Interviewer: The target is a DUF3168 domain-containing protein from Bacillota.

Target sequence: MTLKEIRDWLKPKVPGIGNAYIGRTDPAKEKSICVYGRASSPDTIAVGGLANTSTATKGISILVQWSKDPDAAEVKAKSIYDIFKGTHAVINGTECFFNMLNNEPVPVGINDKDIYEYVIDLNIVYKRG

Starting minibinder: SNFSADQLAFLRLLILHLADQVEQYGSIEIVPEYASYFEGLSEEDRKWFFEELKKEVEARRAR

In silico complex, binder last:
């Protein structure tokens, strides 16, 4: 499962979105998200290899770079978080579920362009193809 | 019991994931999000889930 597949699945589910980036954002762009790879727990690497596992885990972070209005930014970050929490999905033909690493989006401050930023950390557990 | 199609798909994938943990580590880790799902299940549905997990683990050991 790739970051591109995840971004392409997520973008149409976010009402009013402008840009959905991978690995790098434009800090001046409101209504934006960025999908990053995150180092996951080594539960995806077993002693003796991966030959007998039915699932894999991909760690991701989603930067929500939405608004210069702090209330609008928080509301949008929570709505994006709720796309994942307690859900099952099929991403590019692959069944998965989401394990949220925090109970809510994490505020990470304001960027150099006065946009409030939130991070959503999660693991995607998916069926091996 | 009476799972929706989405709930059943999720629970089956979770069973596979937990069976992977049993095979690799001899134990499972129930994170808080999974615990919330189980608290929402009836006693009958929780019994079904752990019986299906046991079946999967036993099937892998027989391979």

Designer: All structures and outcomes here are computed, and none is confirmed by experiment.

Interviewer: In the binder's first helix, D20 packs against target T53 and S54 and hydrogen-bonds to S54 and T55. What's the likely effect of D to N at position 20?

Designer: Likely a large loss in binding, with no reliable pose. Asparagine is similar in size, so the charge or hydrogen-bonding pattern of aspartate probably matters.

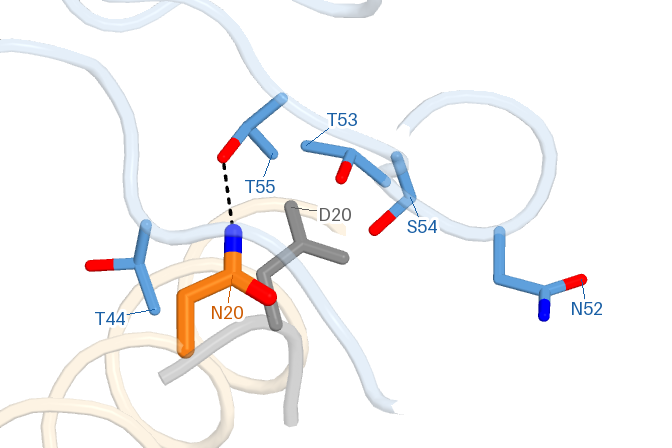
D to N at position 20 near target T53, S54 and T55, with the old side chain gray, the new one orange and target residues blue. Dashes in these pictures mark polar contacts in a single prediction; the text goes by what most predictions agree on, which may be fewer bonds.

Interviewer: Binder L14 rests on target F97. Could L to I at position 14 weaken the interaction?

Designer: Yes, it likely does, and the pose becomes uncertain. Isoleucine branches nearer the backbone, which may suit this helix less well.

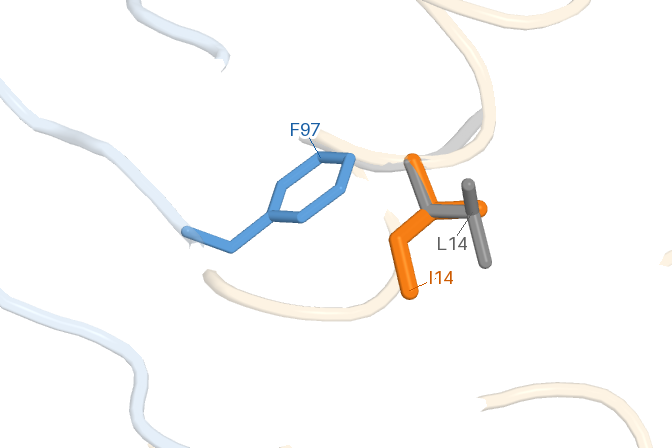
L to I at position 14 beside target F97.

Interviewer: Binder L13 packs against target E95, C96, F97 and K127, while Y37, in the second helix, hydrogen-bonds to the G86 backbone. What is the expected outcome of L to F at position 13 with Y to M at position 37?

Designer: Probably greatly diminished binding, without a dependable pose. The ring may crowd its site, and methionine lacks tyrosine's hydroxyl, but either substitution could be responsible.

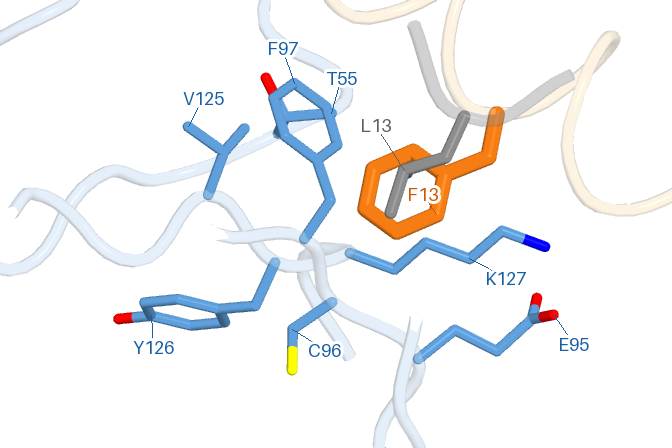
L to F at position 13 among target E95, C96, F97 and K127.

Interviewer: Binder Y25 hydrogen-bonds to the backbone of target D43. Would binding be better or worse after Y to L at position 25?

Designer: Neither, it is predicted to be similar, so Y25 stays. Leucine makes no lasting contact, while binder R60 gains a hydrogen bond to the target's N52 backbone. The D43 bond seems dispensable.

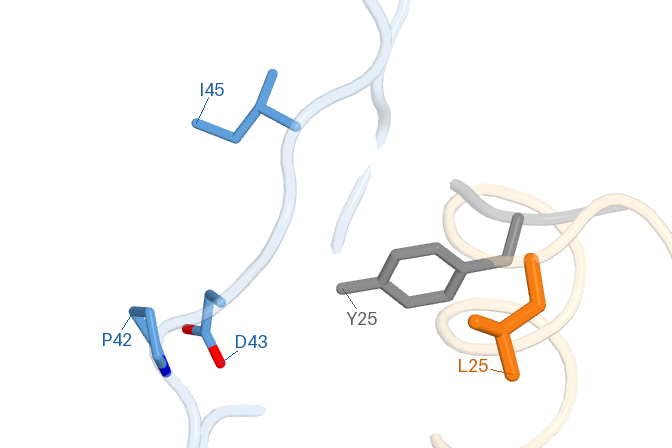
Y to L at position 25 near target P42, D43 and I45.

Interviewer: Binder A9 touches target H88, and H17 hydrogen-bonds to T55 and packs on F97 and V125. Do A to M at position 9 and H to Y at position 17 make a better or worse binder?

Designer: A better one, by prediction, and it becomes the running best. M9 reaches target V90 and E95, while Y17 keeps F97 and V125 but loses the hydrogen bond. Broader nonpolar packing may explain the gain, though neither substitution is isolated.

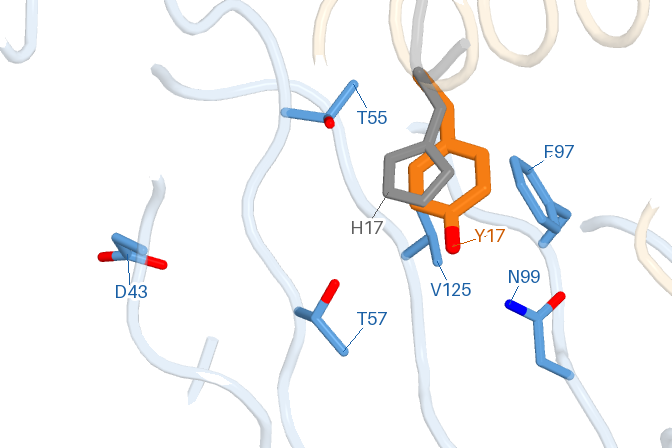
H to Y at position 17 near target T55, F97 and V125.

Interviewer: Binder Q24 now grazes target T44, and V31, in a loop, packs on N99. What's the likely effect of Q to M at position 24 with V to A at position 31?

Designer: Likely a gain in binding, and both carry forward. M24 only brushes target I45 and A46, and A31 hardly meets N99. Such faint contacts don't explain the improvement.

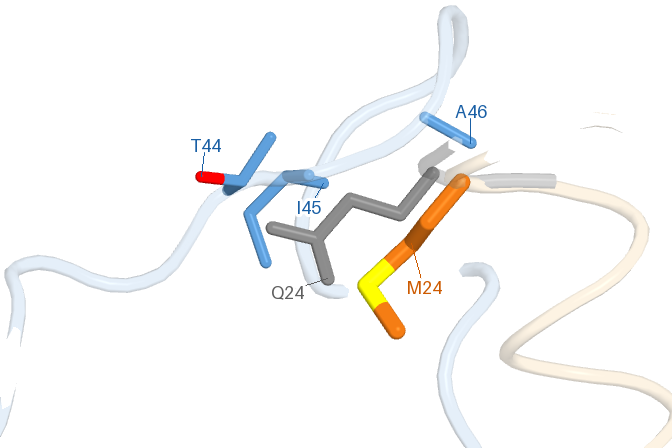
Q to M at position 24 near target T44, I45 and A46.

Interviewer: F38, in the binder's second helix, has no regular contact with the target. Could F to L at position 38 weaken the interaction?

Designer: Unlikely; it should strengthen it greatly, and it joins the running best. L38 makes no lasting contact either, but binder Y34 gains packing on target F98. The smaller side chain may let that helix settle more snugly.

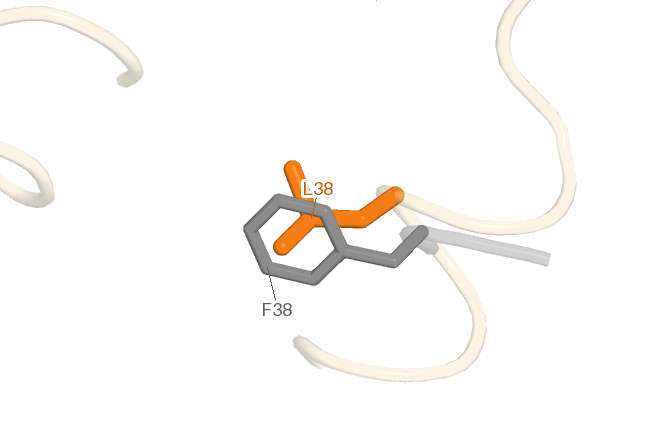
F to L at position 38, with no target residue close enough to draw.

Interviewer: Binder L16 lies against target S54 and K127, and E33 against K85 and G86. What is the expected outcome of L to F at position 16 with E to S at position 33?

Designer: Probably much weaker binding. F16 keeps the same partners, while S33 retains only K85. The ring may fit poorly, or losing a negative charge near that lysine may be costly.

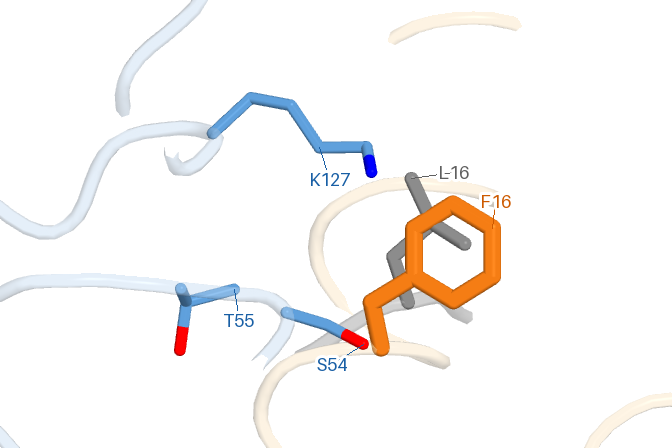
L to F at position 16 near target S54, T55 and K127.

Interviewer: Binder D6 hydrogen-bonds to target H88, and Y17 packs on F97 and V125. Would binding be better or worse after D to W at position 6 with Y to M at position 17?

Designer: Far worse, the prediction says. W6 still bonds to H88 and spreads onto A89 and V90, and M17 keeps tyrosine's partners. The contacts don't explain the drop, though a flexible chain may replace a ring poorly.

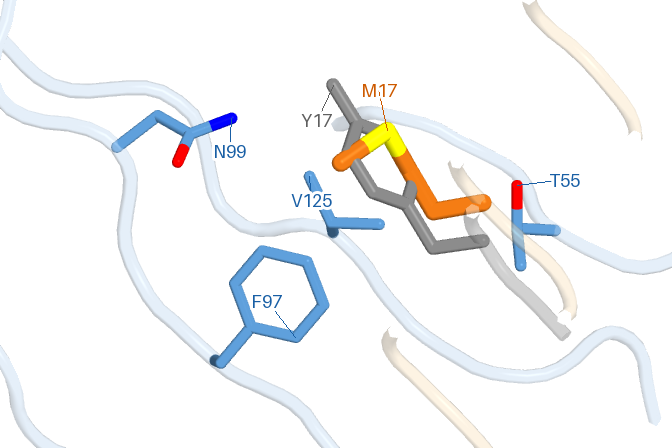
Y to M at position 17 near target F97 and V125.

Interviewer: In the running best, M24 skims target L50 and T53, and A31 skims N99. Do M to I at position 24 and A to N at position 31 make a better or worse binder?

Designer: A worse one, as modelled. I24 packs on target A46 and T53, and N31 hydrogen-bonds to N99. Added contact at these margins brings no predicted benefit, for reasons that are unclear.

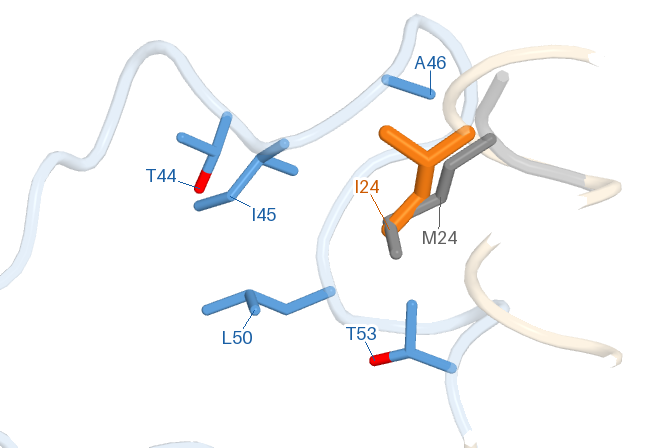
M to I at position 24 near target A46, L50 and T53.

Interviewer: Binder F10 packs on target H88 and F97. Y34 lies against G86, F97 and F98 and hydrogen-bonds to the T87 and F98 backbone. What's the likely effect of F to H at position 10 with Y to F at position 34?

Designer: Likely a large loss in binding. H10 bonds to H88 but leaves F97, and F34 loses its hold on the target. The missing hydroxyl probably anchored that ring, though the more polar histidine may share the blame.

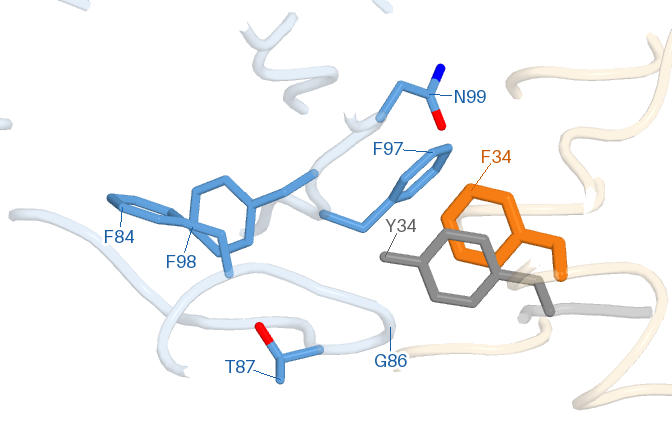
Y to F at position 34 near target G86, T87, F97 and F98.

Interviewer: Binder D6 bonds to target H88, and D20 to S54 and T55. Could D to P at position 6 with D to E at position 20 weaken the interaction?

Designer: Yes, it likely weakens it sharply. P6 loses the hydrogen bond and hardly reaches H88, while E20 keeps aspartate's bonds. The cost may come from proline or from accommodating the longer glutamate.

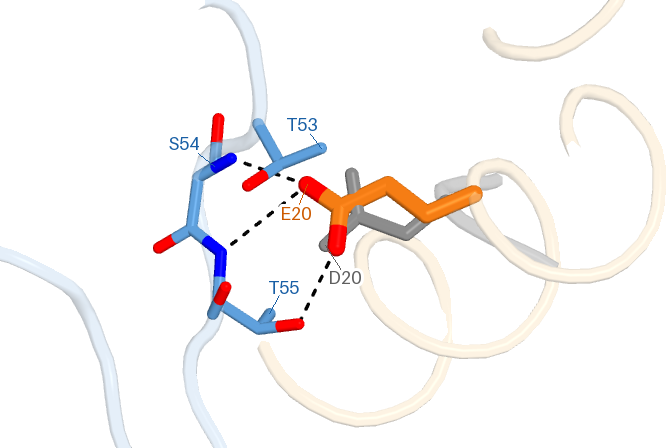
D to E at position 20 beside target T53, S54 and T55.

Interviewer: Binder F10 sits on target H88 and F97, and E33 on K85 and G86. What is the expected outcome of F to Q at position 10 with E to I at position 33?

Designer: Probably severely diminished binding, with no trustworthy pose. An aromatic ring and a negative charge disappear together, and either could matter.

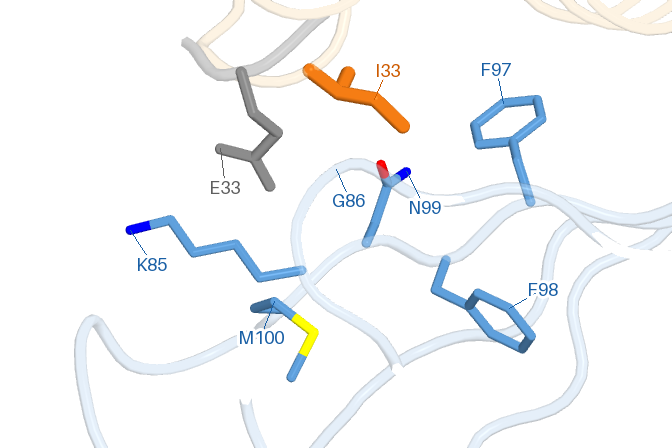
E to I at position 33, overlaid on the earlier design's pose, near target K85, G86 and M100.

Interviewer: Binder D20 bonds to the backbone of target S54 and T55. Would binding be better or worse after D to H at position 20?

Designer: Much worse, according to the prediction. H20 merely brushes target D43 and T53, and the hydrogen bonds vanish. A bulky ring probably cannot replace a compact carboxylate facing backbone amides.

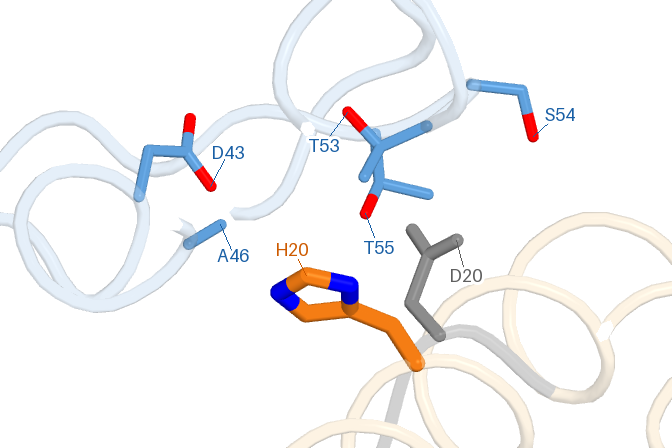
D to H at position 20 near target D43, T53, S54 and T55.

Interviewer: Binder L16 packs on target S54 and K127, beside D20's bonds to S54 and T55. Do L to Y at position 16 and D to L at position 20 make a better or worse binder?

Designer: A far worse one, computationally. Y16 loses K127, L20 only grazes T55, and binder R60 loses its bond to S54. Leucine's side chain cannot hydrogen-bond, a plausible cause, though tyrosine may contribute.

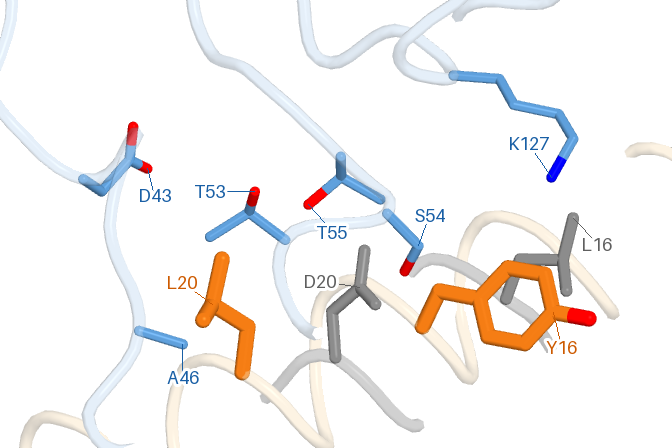
D to L at position 20 and L to Y at position 16 near target S54, T55 and K127.

Interviewer: Binder F10 packs against target H88 and F97. What's the likely effect of F to R at position 10?

Designer: Likely a large loss in binding, and no clear pose emerges. This aromatic patch seems to reject polar side chains, consistent with the histidine and glutamine rounds.

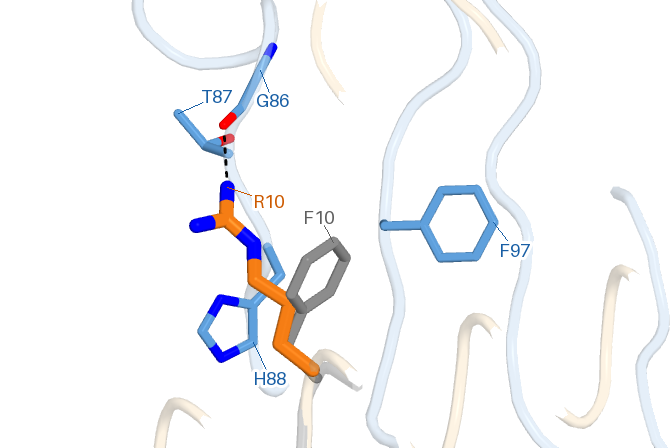
F to R at position 10 near target H88 and F97.

Interviewer: Which design is best overall?

Designer: The one combining M9, Y17, M24, A31 and L38, predicted to bind far better than the start.

Final sequence: SNFSADQLMFLRLLILYLADQVEMYGSIEIAPEYASYLEGLSEEDRKWFFEELKKEVEARRAR

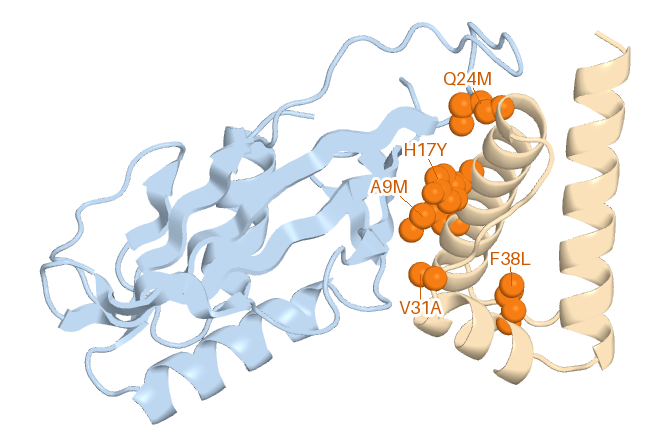
The final complex, with the target pale blue, the binder pale orange and side chains that differ from the start as orange spheres.

Interviewer: What does this target want from a binder?

Designer: The predictions favor a nonpolar face around target F97, built from binder F10, L13, L14 and Y17, with M9 reaching V90. They favor aspartate at position 20 against target S54 and T55, and tyrosine at 34 bonding to the T87 and F98 backbone. Binder D6, L16, E33 and R60 hold the edges, and leucine is preferred to phenylalanine at 38, away from the interface.

They argue against replacing D20, putting polar residues at 10, or using isoleucine at 14. Aromatic rings at 13 or 16 and removal of the charge at 33 also look unfavorable, though those substitutions appear only in pairs.